The binder covers a patch of a DUF2249 domain-containing protein from Pseudomonadota where helices meet loops. The helices present aromatic rings next to charged side chains, while the loops offer a mixture of side chains and exposed backbone.

Target sequence: MTLSAVQHDPVPPVTVDLRPLPRPQRHMLVFRQFEALMPGESFELINDHNPLGLLHQFEHYLPGQFTWTYRVEGPSDWHVIVGRPRDGEVAEVDHSHSDSCGCGSSGRGGCG

The binder is a nanobody (VHH), with three variable loops, CDR1 to CDR3, on a supporting framework.

Starting sequence: QVQLQESGGGLVQPGGSLRLSCAASGFISRSSILSWVRQAPGEGREWVSSINLRHGAKYYADSVKGRFTIARDNVKNTLYLLMDSLKSDDTAVYYCARFDIRTLSMSWGQGTQVTVSS

All structures and binding effects described here are computed, not measured. Residues are numbered sequentially along each chain, without an antibody numbering scheme. Each candidate makes one substitution in the working design, the best binder so far, and is compared with it.

## Candidate 1: Ile33 to Leu

The binder's Ile33, in CDR1, rests against target Leu62. After the change to Leu, the predicted interface is less stable. No reliable pose emerges, so the new contacts are unknown. Leucine has the same volume but branches farther from the backbone, a shape that may fit less well. Ile33 stays.

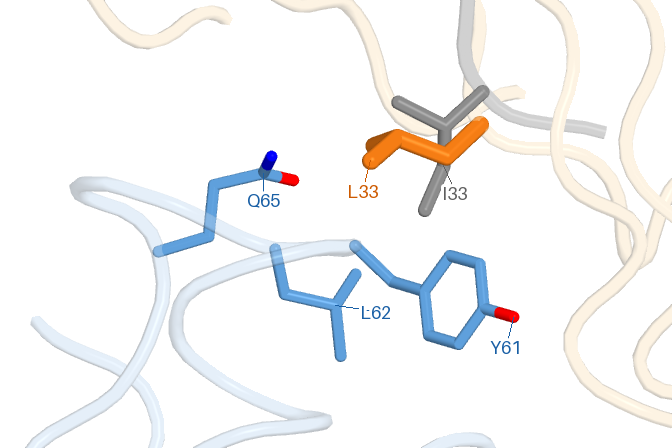
Binder Ile33 to Leu, with the old side chain in gray, the new one in orange, and target Tyr61, Leu62 and Gln65 in blue. These views use one predicted model apiece and draw its polar contacts as dashes; only those that persist from model to model count as bonds in the text.

## Candidate 2: Ile33 to Trp

The same Ile33, touching target Leu62, now becomes tryptophan. With Trp in place, the binder is predicted to fall far short of the working design. Its placement is uncertain, but a reasonable inference is that the bulky indole needs more room than this position offers.

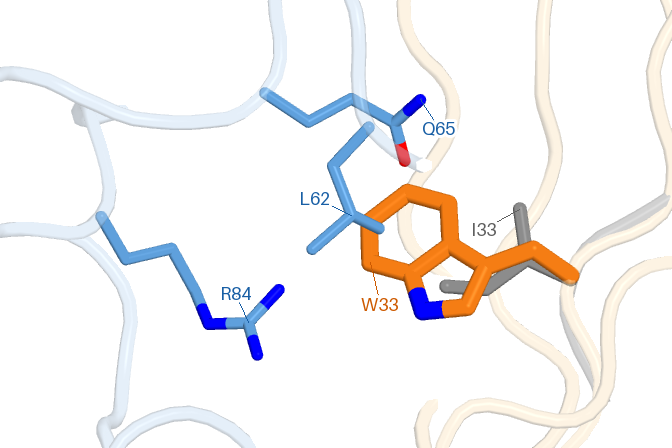
Binder Ile33 to Trp, overlaid on the earlier design's pose, with target Leu62, Gln65 and Arg84.

## Candidate 3: Asn52 to Gln

Asn52, in the binder's CDR2, only grazes target Arg84. Computationally, the binder carrying Gln here compares unfavorably with the working design. There is no dependable pose to inspect. Glutamine keeps the amide and adds a methylene, so length may be the difficulty.

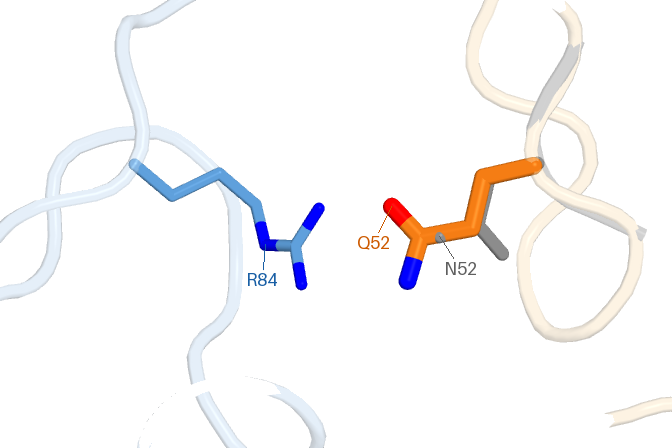
Binder Asn52 to Gln, overlaid on the earlier design's pose, with target Arg84.

## Candidate 4: Phe99 to Tyr

In CDR3, the binder's Phe99 lies against target Tyr61 and Leu62. The expected effect of Tyr on affinity is strongly detrimental. The complex cannot be modelled with confidence, though burying a hydroxyl among hydrophobic groups could be costly, since it must give up its hydrogen bonds to water.

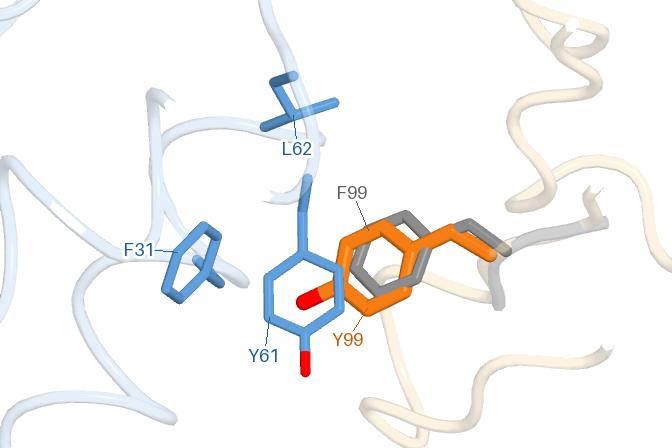
Binder Phe99 to Tyr, with target Phe31, Tyr61 and Leu62.

## Candidate 5: Leu104 to Tyr

The binder's Leu104, also in CDR3, makes a hydrophobic contact with target Phe31. Bearing the Tyr substitution, the binder is predicted to bind much less strongly. No trustworthy pose shows why, but a long, rigid ring with a polar tip may fit poorly where leucine meets the helix.

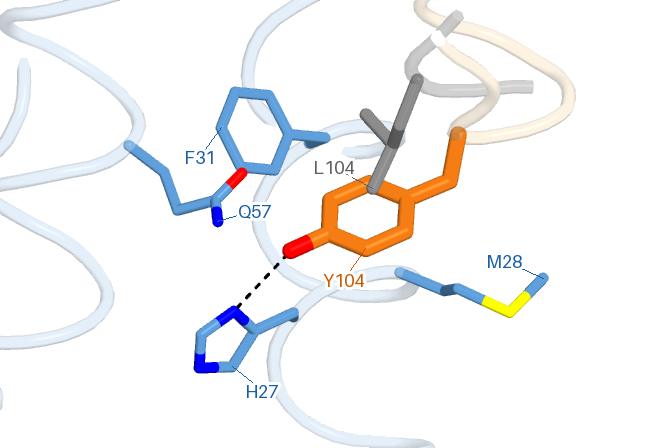
Binder Leu104 to Tyr, with target His27, Met28, Phe31 and Gln57.

## Candidate 6: Tyr59 to Gln

Tyr59, in the binder's CDR2, leans on target Gln65. The Gln variant gives a predicted loss of affinity. Its contacts are unresolved, but glutamine probably cannot replace the broad surface that a ring lays against the target's loops. The starting sequence remains the working design.

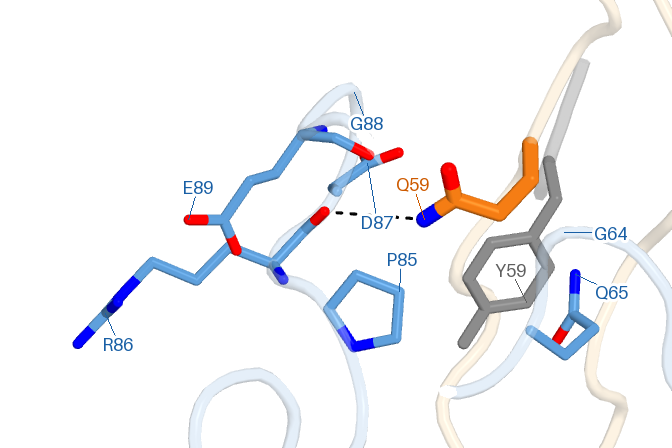
Binder Tyr59 to Gln, with target Gly64, Gln65 and Pro85 through Glu89.

## Candidate 7: Arg102 to Leu

The binder's Arg102, in CDR3, lies along target Glu35 and forms a salt bridge with it. After the change to Leu, the modelled interface is far more stable.

Leu102 nestles against target Arg32 and Glu35, and binder Ser31 also comes into contact with that glutamate. An exposed salt bridge often contributes little because water competes for both charges. Leucine may keep useful packing while removing repulsion from target Arg32. This substitution is carried forward.

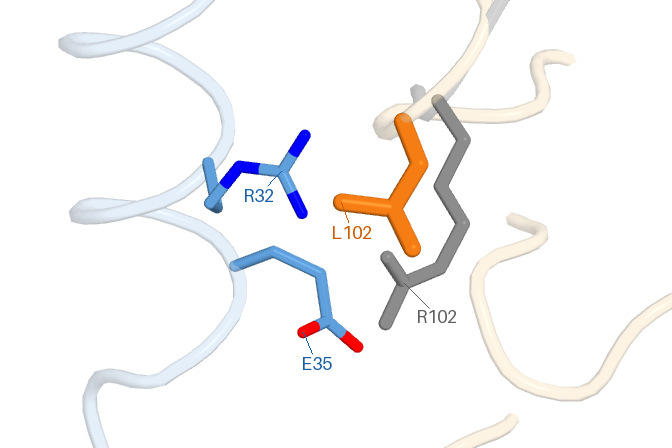
Binder Arg102 to Leu, with target Arg32 and Glu35.

## Candidate 8: Phe99 to Trp

Binder Phe99, against target Tyr61 and Leu62, is exchanged for a larger aromatic. With Trp in place, the binder is predicted to underperform the working design by a wide margin.

Trp99 keeps target Tyr61 but loses Leu62. Elsewhere, binder Trp47 leaves target Gly64, binder His55 leaves target Pro39, and binder Ser50 loses its hydrogen bond to target Gln65. The larger ring seems to disturb the fit well beyond its own site, and Phe99 stays.

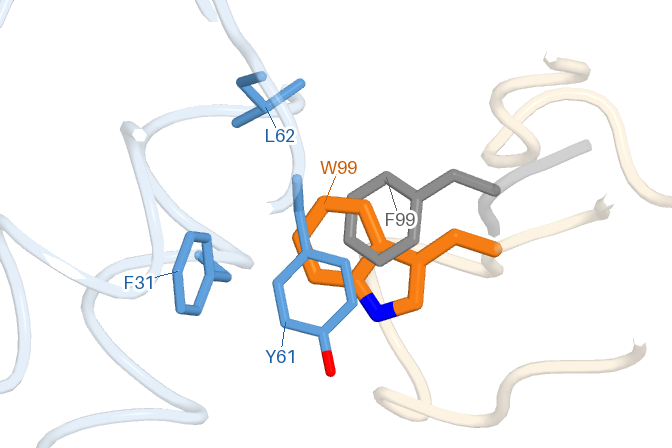
Binder Phe99 to Trp, with target Phe31, Tyr61 and Leu62.

## Candidate 9: Ala57 to Lys

Ala57, in the binder's CDR2, just brushes target Asp87. Computationally, the binder carrying Lys binds less favorably than the working design, even though Lys57 forms a salt bridge with that aspartate. The cost of immobilizing and partly desolvating a long, charged side chain may exceed the return. Ala57 is retained.

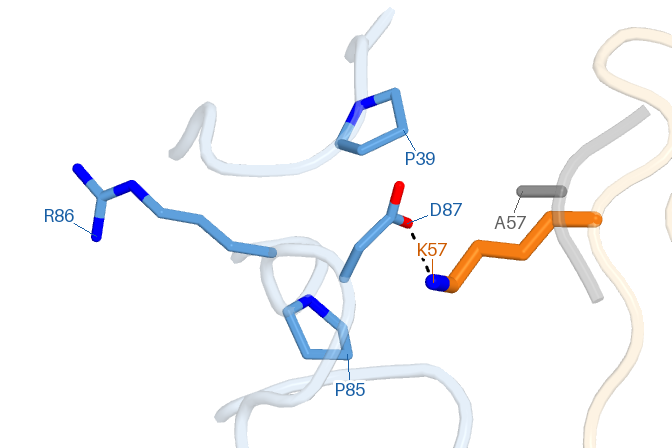
Binder Ala57 to Lys, with target Pro39, Pro85, Arg86 and Asp87.

## Candidate 10: Asn52 to Thr

Binder Asn52, in marginal contact with target Arg84, becomes threonine. The predicted effect on affinity is beneficial.

Thr52 scarcely reaches that arginine either, so its own contacts do not explain the result. Binder Tyr59, however, now meets target Pro85, suggesting that the compact, branched threonine helps to position CDR2. Thr52 joins Leu102 in the working design.

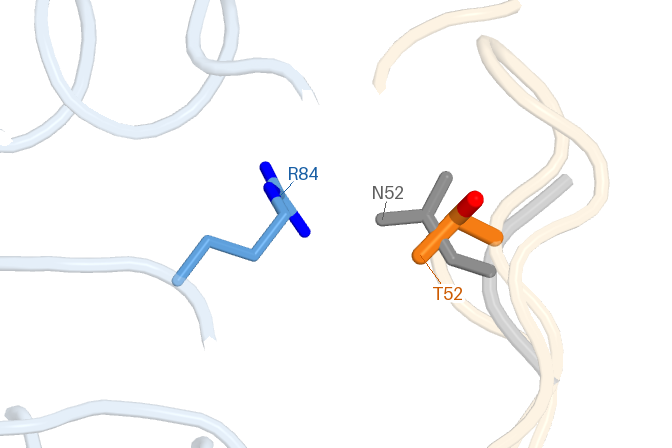
Binder Asn52 to Thr, with target Arg84.

## Candidate 11: Ser31 to Trp

Ser31, in the binder's CDR1, touches target Glu35. Bearing the Trp substitution, the binder is expected to bind less strongly. Trp31 keeps the contact and adds a hydrogen bond to the same glutamate, so the contacts leave the loss unexplained. A large hydrophobic ring may be ill suited to this charged spot. Ser31 stays.

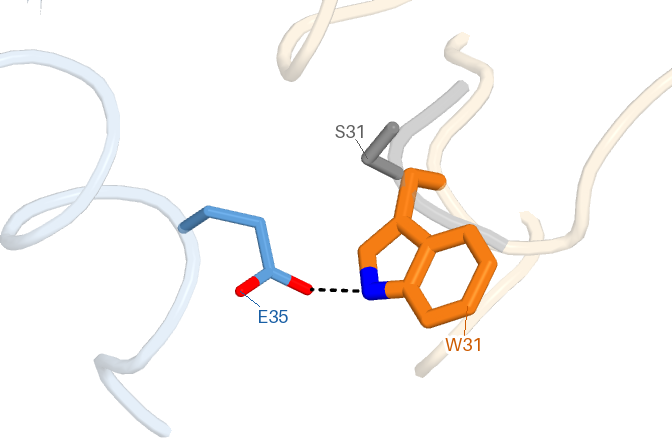
Binder Ser31 to Trp, with target Glu35.

## Candidate 12: Phe99 to Tyr

Binder Phe99, still against target Tyr61 and Leu62, again becomes tyrosine, now in a binder with Thr52 and Leu102. This variant shows a predicted loss of affinity.

Tyr99 retains both partners, while binder Ile101 gains contact with target Phe34 and binder Leu104 with target His27. Added contacts do not account for a loss, which may again reflect the cost of burying the hydroxyl. Phe99 is kept.

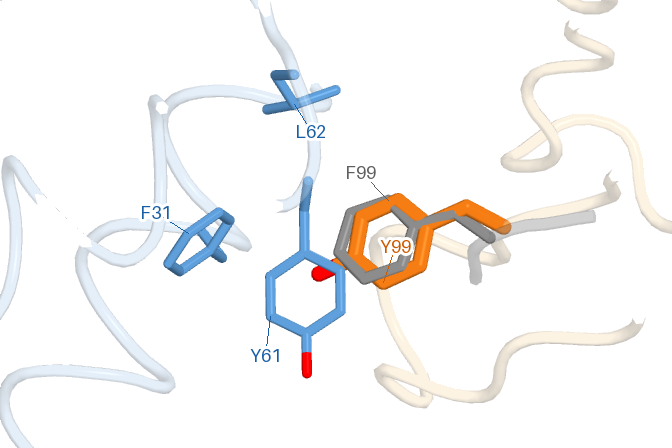
Binder Phe99 to Tyr, with target Phe31, Tyr61 and Leu62.

## Candidate 13: Ile101 to Phe

The binder's Ile101, in CDR3, sits on target Phe31 and Glu35. After the change to Phe, the predicted interface is far less stable.

Phe101 also reaches target Phe34 and Leu62, but the pose shifts. Binder His55 moves its hydrogen bond from the backbone of target Leu37 to that of Glu35, and binder Tyr59 trades target Gln65 for Arg84. Binder Phe99 gains target Phe31, while binder Ser31 loses target Glu35. The ring appears to make room for itself at the expense of the overall fit, and Ile101 stays.

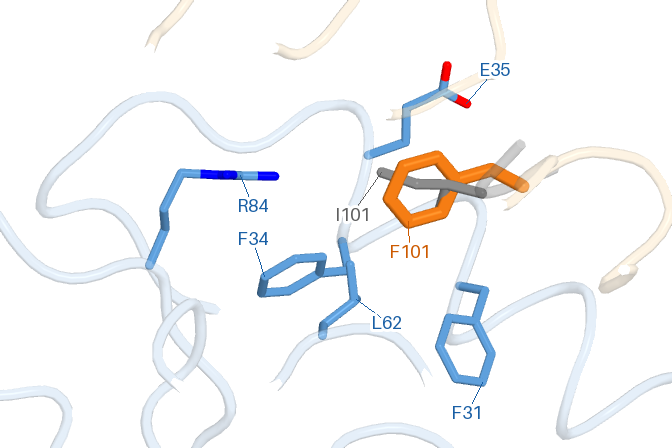
Binder Ile101 to Phe, with target Phe31, Phe34, Glu35, Leu62 and Arg84.

## Candidate 14: Ser50 to Tyr

Ser50, in the binder's CDR2, forms a hydrogen bond with target Gln65. With Tyr in place, the binder is predicted to perform far below the working design.

Tyr50 presses against that glutamine without the bond. Although binder Ile101 gains target Phe34, binder Trp47 loses target Gly64 and Gln65, and binder Tyr59 loses Gln65 too. The ring probably holds its neighbors away from the target loop. Ser50 is retained.

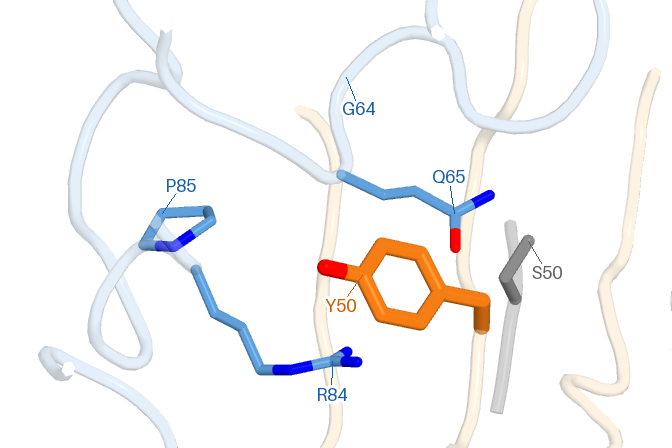
Binder Ser50 to Tyr, with target Gly64, Gln65, Arg84 and Pro85.

## Candidate 15: Ile33 to Thr

In the current working design, Ile33 only skims target Leu62 and Gln65. Computationally, the binder carrying Thr here binds more favorably.

Thr33 fits against target Gln65 and forms a hydrogen bond with it. Binder Ala57 gains contact with target Asp87, and binder Ile101 with target Phe34 and Leu62. In exchange, binder Trp47 loses target Gln65, binder Arg54 loses its packing against target Glu35, and binder His55 loses its hydrogen bond to the backbone of target Leu37. Threonine branches close to the backbone like isoleucine, but is smaller and polar, which likely suits the facing glutamine. Thr33 is carried forward.

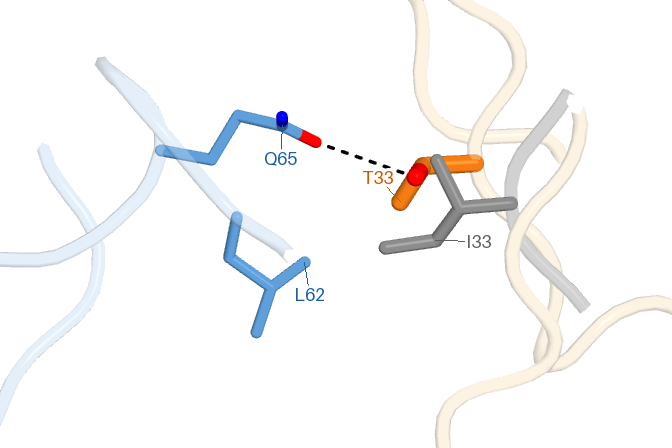
Binder Ile33 to Thr, with target Leu62 and Gln65.

## Candidate 16: Arg54 to Gln

Arg54, in the binder's CDR2, makes a salt bridge with target Glu35. Essentially no effect on affinity is expected from Gln. The new residue hardly reaches the glutamate, which gains a hydrogen bond from binder Ser31. Either that bond compensates or the bridge may have contributed little. Arg54 stays.

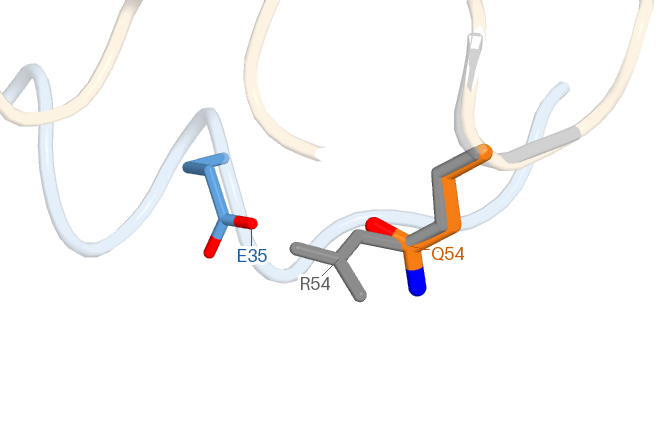
Binder Arg54 to Gln, with target Glu35.

## The final design

The best design is candidate 15, which combines Ile33 to Thr, Asn52 to Thr and Arg102 to Leu. Its predicted binding is far better than that of the start, and its interface is modelled with confidence.

Final sequence: QVQLQESGGGLVQPGGSLRLSCAASGFISRSSTLSWVRQAPGEGREWVSSITLRHGAKYYADSVKGRFTIARDNVKNTLYLLMDSLKSDDTAVYYCARFDILTLSMSWGQGTQVTVSS

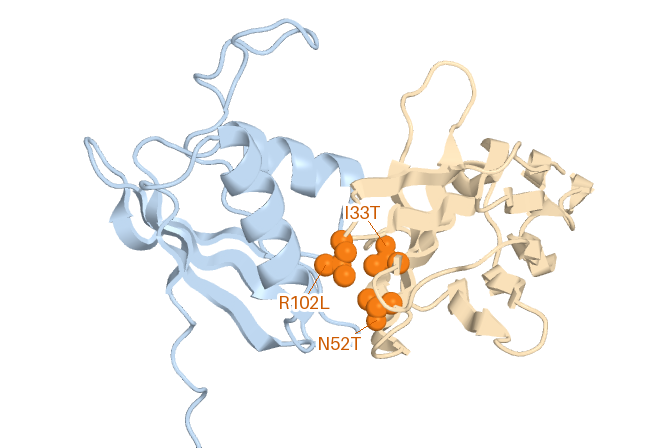
The whole final complex, with the target in pale blue, the binder in pale orange, and the substituted binder side chains Thr33, Thr52 and Leu102 as orange spheres.

## What this target wants

Over the target's helices, the predictions favor a hydrophobic CDR3 with closely fitted side chains. Binder Phe99 covers target Tyr61 and Leu62, with binder Met106 alongside. The binder's aliphatic Ile101, Leu102 and Leu104 cover target Met28, Phe31, Arg32, Phe34 and Glu35. Tyr or Trp at binder position 99, Phe at 101 and Tyr at 104 are all disfavored.

Toward the target's loops, the predictions favor small polar residues: binder Thr33 and Ser50 to hydrogen bond with target Gln65, and a compact Thr at binder position 52. Around them, binder Trp47 and Tyr59 supply rings that pack against target Pro63 and Pro85, respectively, and hydrogen bond to their backbone.

The main thing to avoid is added bulk, which lowers predicted affinity at binder positions 31, 33, 50, 52 and 57 as well as in CDR3. Salt bridges offer no dependable advantage here either: in the binder, the predictions prefer Leu to Arg at 102 and Ala to Lys at 57, and rate Gln about equal to Arg at 54.